User: The target is a HypC/HybG/HupF family hydrogenase formation chaperone from Actinomadura.

Target sequence: MCLEQVGRVVTTGDGRAVVARGKARAVVSLVILTLEGVPVVSGDWLVMHSGIAVRKISAEEAAGMAAVRDGAGGRRP

Starting binder: SSKVAREFRKFIREVFRLSDKEVIKEVKRMAKVMRKEGIDEEKLKRIYKKLRKRGRGKPRKEVDRVLENTPDEDIVRMIKALA

This is the structural model for those sequences.
Amino acid sequence: MCLEQVGRVVTTGDGRAVVARGKARAVVSLVILTLEGVPVVSGDWLVMHSGIAVRKISAEEAAGMAAVRDGAGGRRP
Amino acid sequence: SSKVAREFRKFIREVFRLSDKEVIKEVKRMAKVMRKEGIDEEKLKRIYKKLRKRGRGKPRKEVDRVLENTPDEDIVRMIKALA
């Protein structure tokens, strides 16, 4: 099972995006989204797997995913 | 592997070029190539349908450029991500 990560696009170019995850930045390939005809611009939120963007999601969905992960880790009664 | 990446690049190019009838032959060919990678005919059908549905009207030269600029390692990872 591979962990999917969420990041926000800072910039794009040459089939890649620089994405922010907190204070860290990473370069991911847009190959899948580009082949699927999904445009990506600065400010978009991406789900990523092993350095490949796999889905573009809304800011609301991104926030929900972050809340679920934090909740699962910090909500042990 | 470079062979898997080369064959998958070819597969993607054919998905955008071929008719639905012709793609079925390409899916079967590619399933044999991908058998050792655990990618069967059903996964390849899902991949092609995703690409056709979302990539309709995509210029071939843009597809070619994207595939050529993507490292072999990312092409292989892309297979897993699309399945």

Expert: The structures and shifts in binding described here are all predictions, not measurements.

User: What happens on changing the binder's Ala81 to Ile?

Expert: Ala81, in helix 5, only grazes the target's Ile32 and Val54. The change is predicted to strengthen binding, and this variant becomes the template. Ile81 nestles against target Ile32, His49, Ile52 and Val54, probably filling a largely nonpolar patch that alanine hardly reaches. Elsewhere, binder Glu62 meets target Thr34, while binder Asp74 leaves target Ile52.

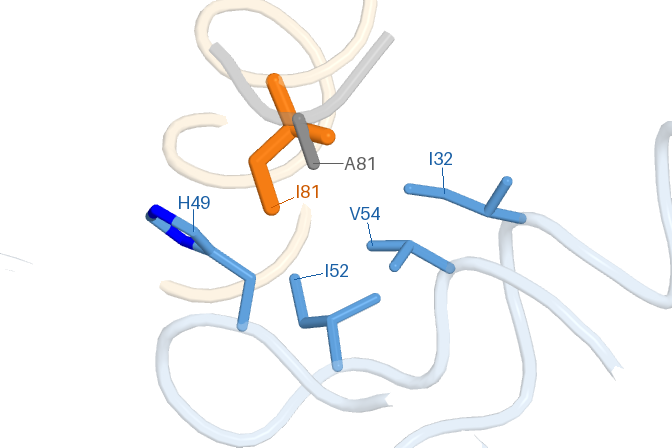
Ala81 to Ile, with the old side chain gray, the new one orange, and target Ile32, His49, Ile52 and Val54 blue. Here and below, any dashes link polar atoms that lie close in one sampled model; a bond that most other predictions lack is treated as absent in the text.

User: What about Lys58 to Tyr together with Val66 to Ser?

Expert: Lys58, in a loop, touches target Gly37, and Val66, in helix 4, rests on target Val31 and Thr34. Predicted binding is greatly reduced, so the template stays. The model cannot place this binder reliably. Losing valine's nonpolar contact is a plausible cause, but the two changes cannot be separated.

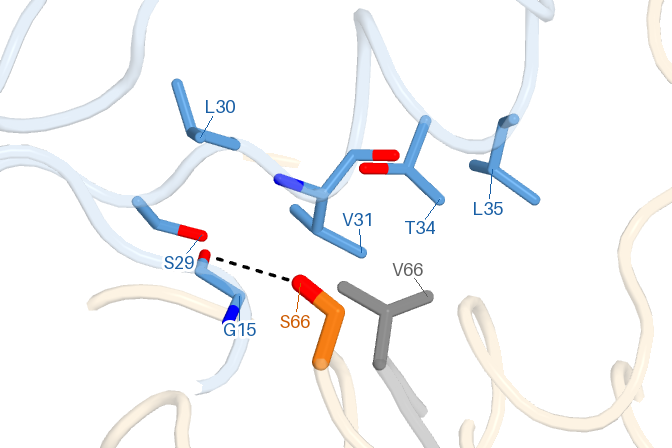
Val66 to Ser, near target Val31, Thr34 and Leu35.

User: And Arg77 to Ile?

Expert: Arg77, in helix 5, brushes target Ser50 and Ile52. Predicted binding is essentially unchanged, and the change is not kept. Ile77 leans on target Ile52, apparently an even trade for arginine's light contacts.

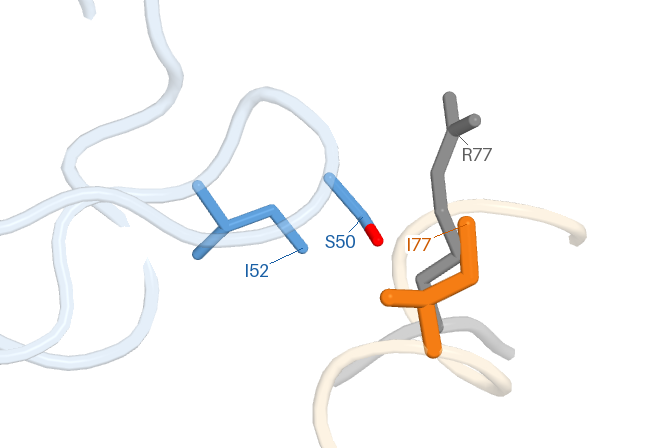
Arg77 to Ile, beside target Ser50 and Ile52.

User: How does Ile81 to Trp fare?

Expert: Ile81 sits against target Ile32, His49, Ile52 and Val54. This variant is far inferior by the score, so isoleucine remains. Tryptophan still reaches Ile32 and Val54 but loses His49 and Ile52, suggesting that its broad, rigid ring fits the patch poorly despite being hydrophobic.

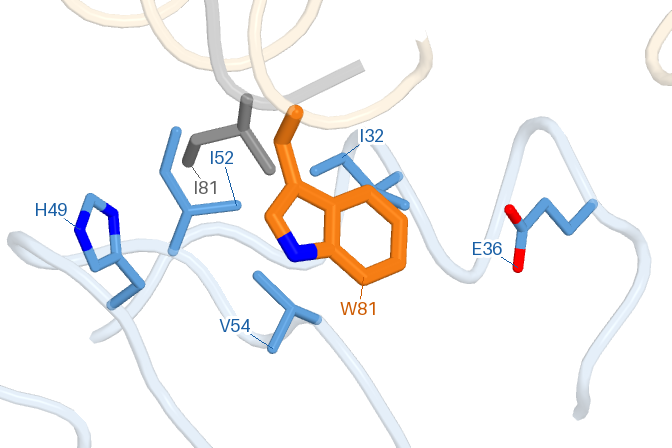
Ile81 to Trp, with target Ile32, His49, Ile52 and Val54.

User: What does Leu51 to Val do?

Expert: Leu51, in helix 3, contacts target Leu35. Predicted affinity is about the same, and the template keeps leucine. Valine also reaches Leu35, which may be why the shorter side chain is tolerated. Elsewhere the binder picks up contacts with target Gly15, Gly37 and Ser50, while its Ile81 slips off target Val54.

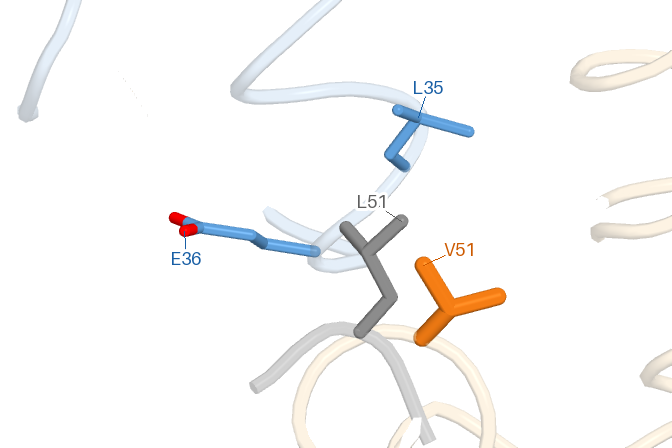
Leu51 to Val, next to target Leu35 and Glu36.

User: Suppose Val66 to Tyr is combined with Arg77 to Ser?

Expert: Val66 lies on target Val31 and Thr34, while Arg77 skims target Ser50 and Ile52. By the model, this variant is much less likely to bind, and it is dropped. No dependable bound arrangement emerges. Tyrosine may be too bulky for valine's place, though the serine could also contribute.

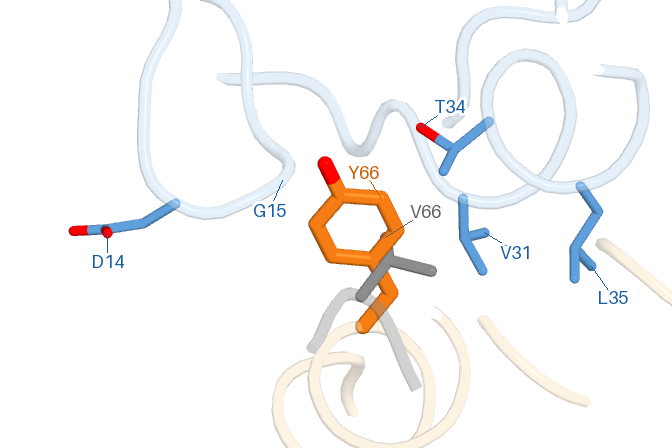
Val66 to Tyr, near target Val31, Thr34 and Leu35.

User: What about Ile81 to Thr with Leu82 to Arg?

Expert: Both of these helix 5 residues touch target Ile32, and Ile81 also covers target His49, Ile52 and Val54. Predicted affinity is far lower, and neither change is kept. The binder's placement is uncertain, but putting polar and charged groups against a greasy surface is probably costly. How much each change matters is unknown.

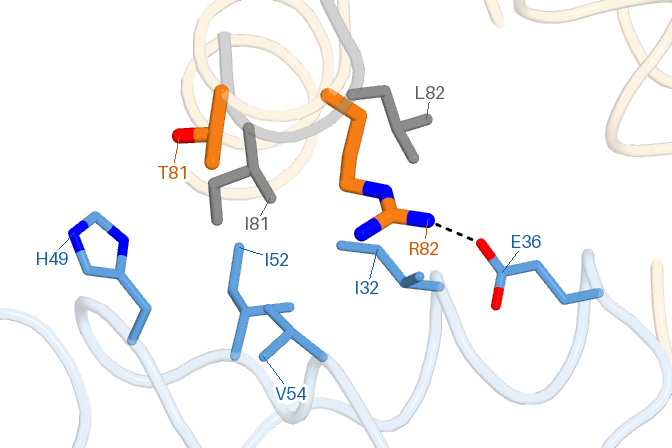
Ile81 to Thr and Leu82 to Arg, with target Ile32, His49, Ile52 and Val54.

User: And Phe16 to Ala?

Expert: Phe16, in helix 1, just reaches target Leu35. The variant is about level with the template by the score and does not replace it. Alanine makes no lasting target contact. Binder Ile12 and Ile81 lose target Leu35 and Val54 respectively, and binder Val66 gains target Gly15. The ring seems to contribute little.

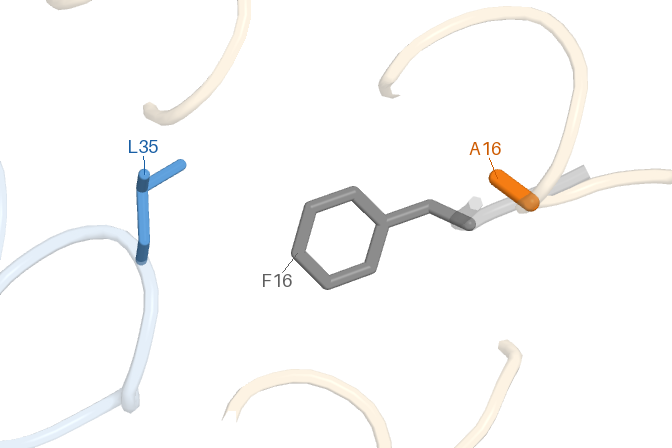
Phe16 to Ala, beside target Leu35.

User: What comes of Lys50 to Arg plus Asn69 to Gln?

Expert: Lys50, in helix 3, has only marginal contact with target Glu36, as does Asn69, in helix 4, with target Asp14 and Arg16. Predicted binding is improved, and both changes enter the template. Arg50 forms a salt bridge with Glu36, while Gln69 lies against Asp14 and hydrogen bonds to the backbone of target Gly15. Extra reach may let both side chains engage their partners, but neither can be credited alone.

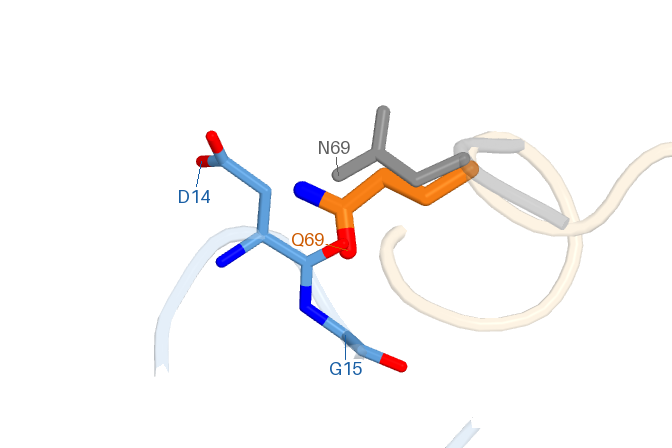
Asn69 to Gln, with target Asp14 and Gly15.

User: How about Val66 to Asp?

Expert: In this template, Val66 contacts target Val31, Thr34 and Leu35. The change is predicted to weaken binding sharply and is discarded. Aspartate hydrogen bonds to Thr34 but gives up Val31 and Leu35. Binder Leu67 also loses target Leu35, and binder Gln69 loses target Asp14 and Gly15. The hydrogen bond probably cannot repay the lost packing and the cost of a charge beside nonpolar groups.

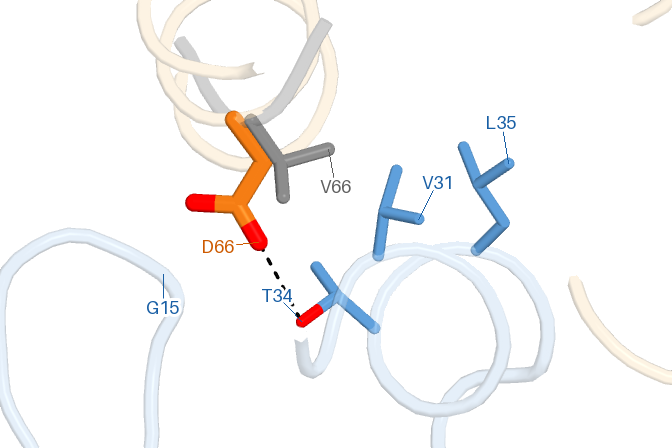
Val66 to Asp, among target Gly15, Val31, Thr34 and Leu35.

User: What does Lys58 to His do?

Expert: Lys58 now lightly touches target Thr34 and Gly37. Predicted affinity hardly moves, so the template stands. Histidine makes similarly faint contact with target Thr34 and Leu35, and seems to offer nothing extra.

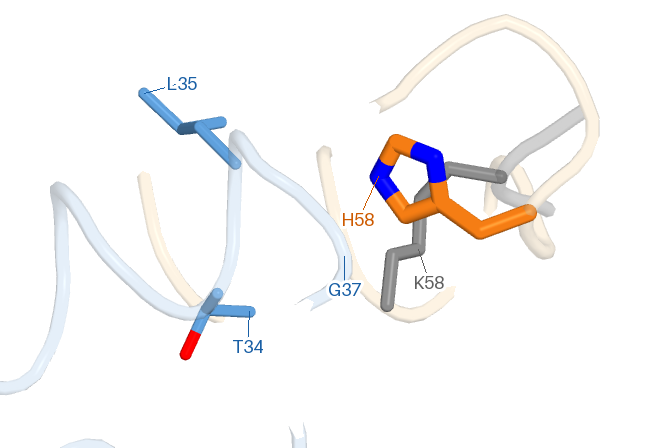
Lys58 to His, near target Thr34, Leu35 and Gly37.

User: And Ile81 to Arg?

Expert: Ile81 occupies the patch formed by target Ile32, His49, Ile52 and Val54. With arginine, the binder is far less likely to bind, by the model, and isoleucine is retained. There is no trustworthy complex to inspect, but a long, charged side chain presumably suits this mostly hydrophobic site badly.

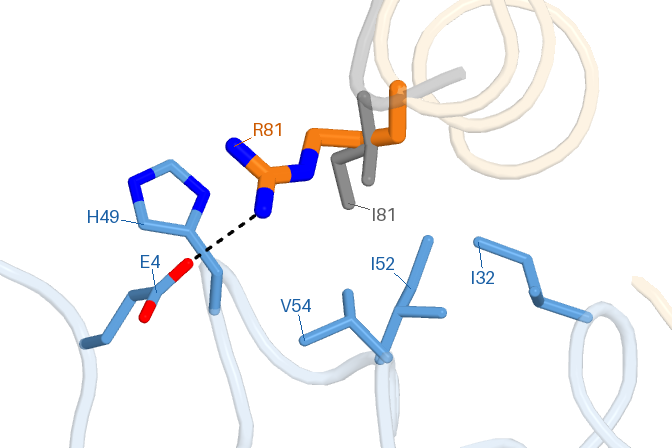
Ile81 to Arg, with target Glu4, Ile32, His49, Ile52 and Val54.

User: What happens with Arg77 to Lys?

Expert: Arg77 sits at the fringe of target Ser50 and Ile52. Predicted binding holds steady, and arginine stays. Lysine hydrogen bonds to the Ser50 backbone and rests on Ile52. As with isoleucine here, closer contact brings no clear gain, which suggests a permissive position.

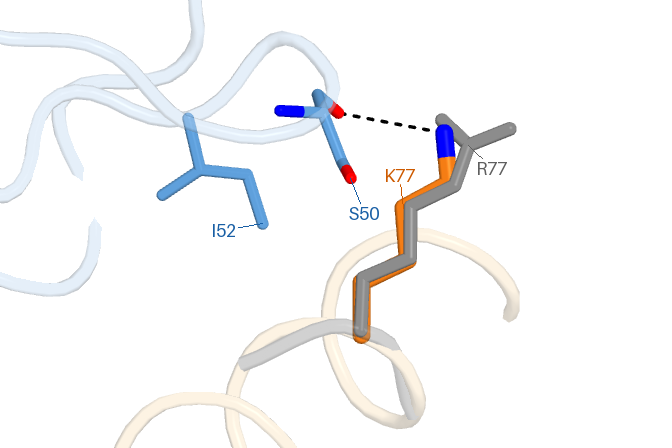
Arg77 to Lys, beside target Ser50 and Ile52.

User: How does Glu62 to His fare?

Expert: Glu62, in helix 4, lies against target Thr34. By the score the variant is comparable to the template, and it is not adopted. Histidine only grazes Thr34. Binder Val63 and Val66 lose target Leu35, binder Gln69 loses target Asp14, and Val66 gains target Gly15. The contacts do not explain why these losses cost so little.

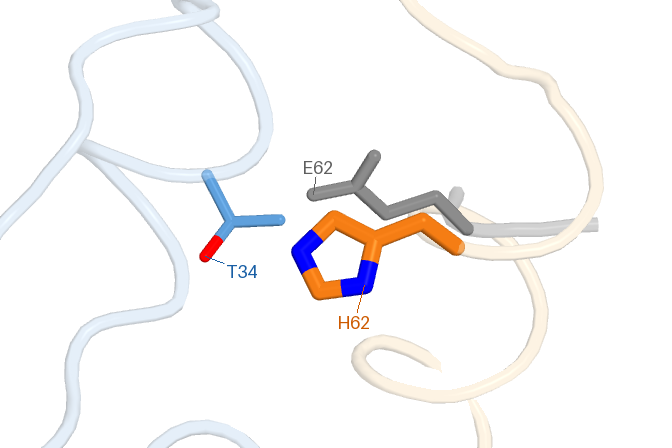
Glu62 to His, next to target Thr34.

User: What about Phe16 to Trp along with Ile81 to Asn?

Expert: Here Phe16 rests on target Leu35, and Ile81 on target Ile32, His49, Ile52 and Val54. The pair is predicted to weaken binding severely and is set aside. The model finds no convincing way to seat the binder. Polar asparagine is a reasonable suspect, given the sensitivity of position 81, but crowding by the tryptophan cannot be excluded.

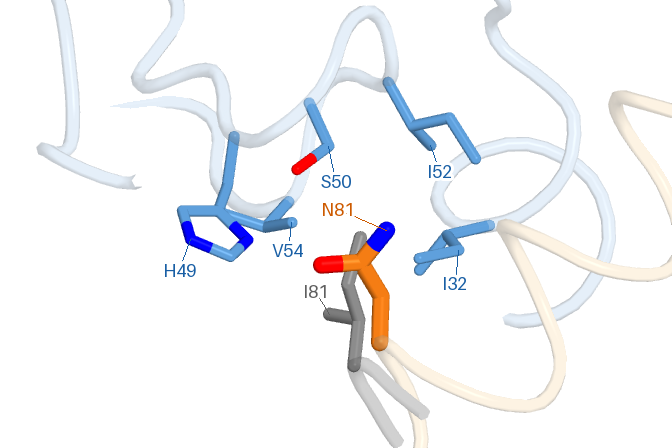
Ile81 to Asn, with target Ile32, His49, Ile52 and Val54.

User: And Arg54 to Met?

Expert: Arg54, in helix 3, lies along target Glu36 and forms a salt bridge with it. Predicted affinity is lower, so the template keeps arginine. Methionine touches target Leu35 and Glu36 but cannot pair with the negative charge, which probably accounts for the decline. Binder Val66 also loses its contact with Leu35.

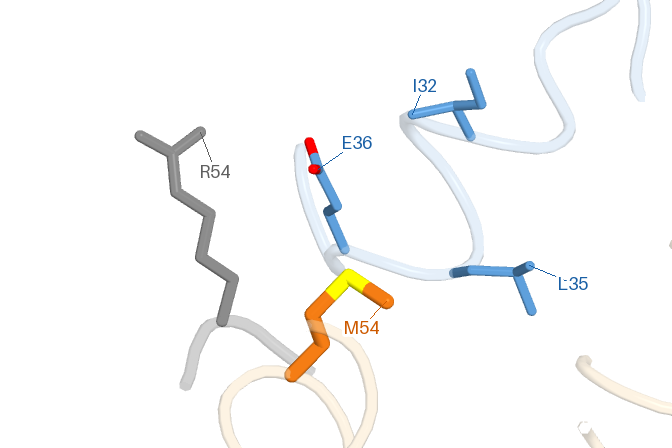
Arg54 to Met, near target Ile32, Leu35 and Glu36.

User: What does Lys58 to Val do?

Expert: From its loop, Lys58 brushes target Thr34 and Gly37. The variant is superior by the score and becomes the template. Valine makes only glancing contact with target Thr34, Leu35, Glu36 and Gly37, and binder Leu67 loses target Leu35, so the contacts offer no clear explanation. A compact, branched side chain might steady the loop in a way that lysine and histidine do not.

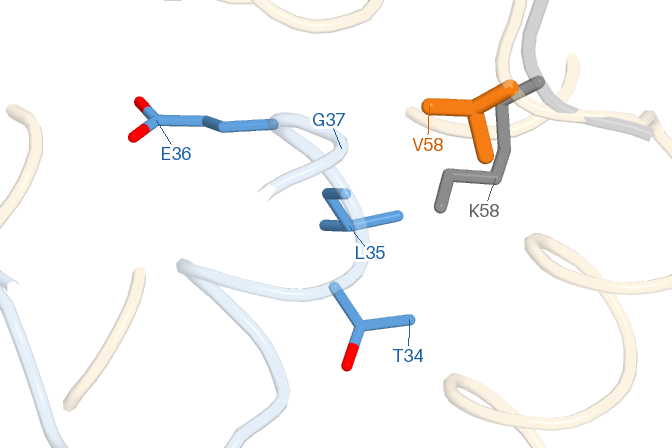
Lys58 to Val, with target Thr34, Leu35, Glu36 and Gly37.

User: Which design comes out best overall?

Expert: It is the variant combining Lys50 to Arg, Lys58 to Val, Asn69 to Gln and Ala81 to Ile. Its predicted binding is greatly improved over the starting binder, and its interface is modelled with confidence.

Final binder: SSKVAREFRKFIREVFRLSDKEVIKEVKRMAKVMRKEGIDEEKLKRIYKRLRKRGRGVPRKEVDRVLEQTPDEDIVRMIKILA

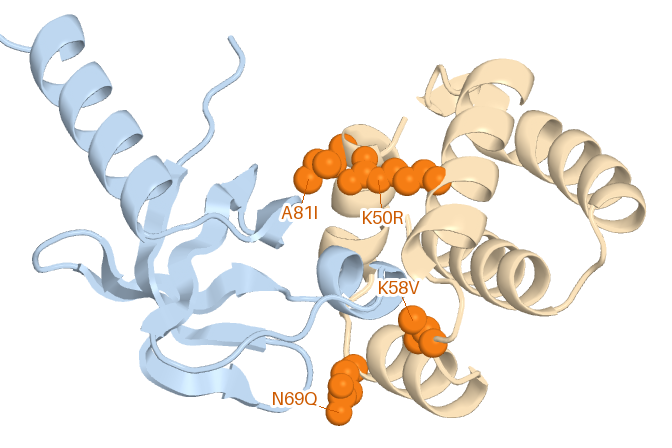
The final complex, with the target pale blue, the binder pale orange, and side chains that differ from the start as orange spheres.

User: What does this target want from a binder?

Expert: The predictions favor nonpolar coverage of target Val31, Ile32 and Leu35, supplied by binder Ile12, Phe16, Val63, Val66, Met78 and Leu82, with Thr70 alongside. At binder position 81 they favor a medium-sized aliphatic side chain, isoleucine, which extends that coverage to target His49, Ile52 and Val54. Around this core, they favor arginine at binder position 54 to pair with target Glu36, the combination of binder Arg50 and Gln69 reaching target Glu36, Asp14 and Gly15, and valine at binder position 58.

Binder positions 16, 51, 62 and 77 tolerate the single changes tried, without benefit. The predictions argue against tryptophan or arginine at 81, aspartate at 66, and giving up the salt bridge at 54. Other polar residues at 66 or 81, tyrosine at 66 and arginine at 82 also look risky, though that evidence comes only from paired changes.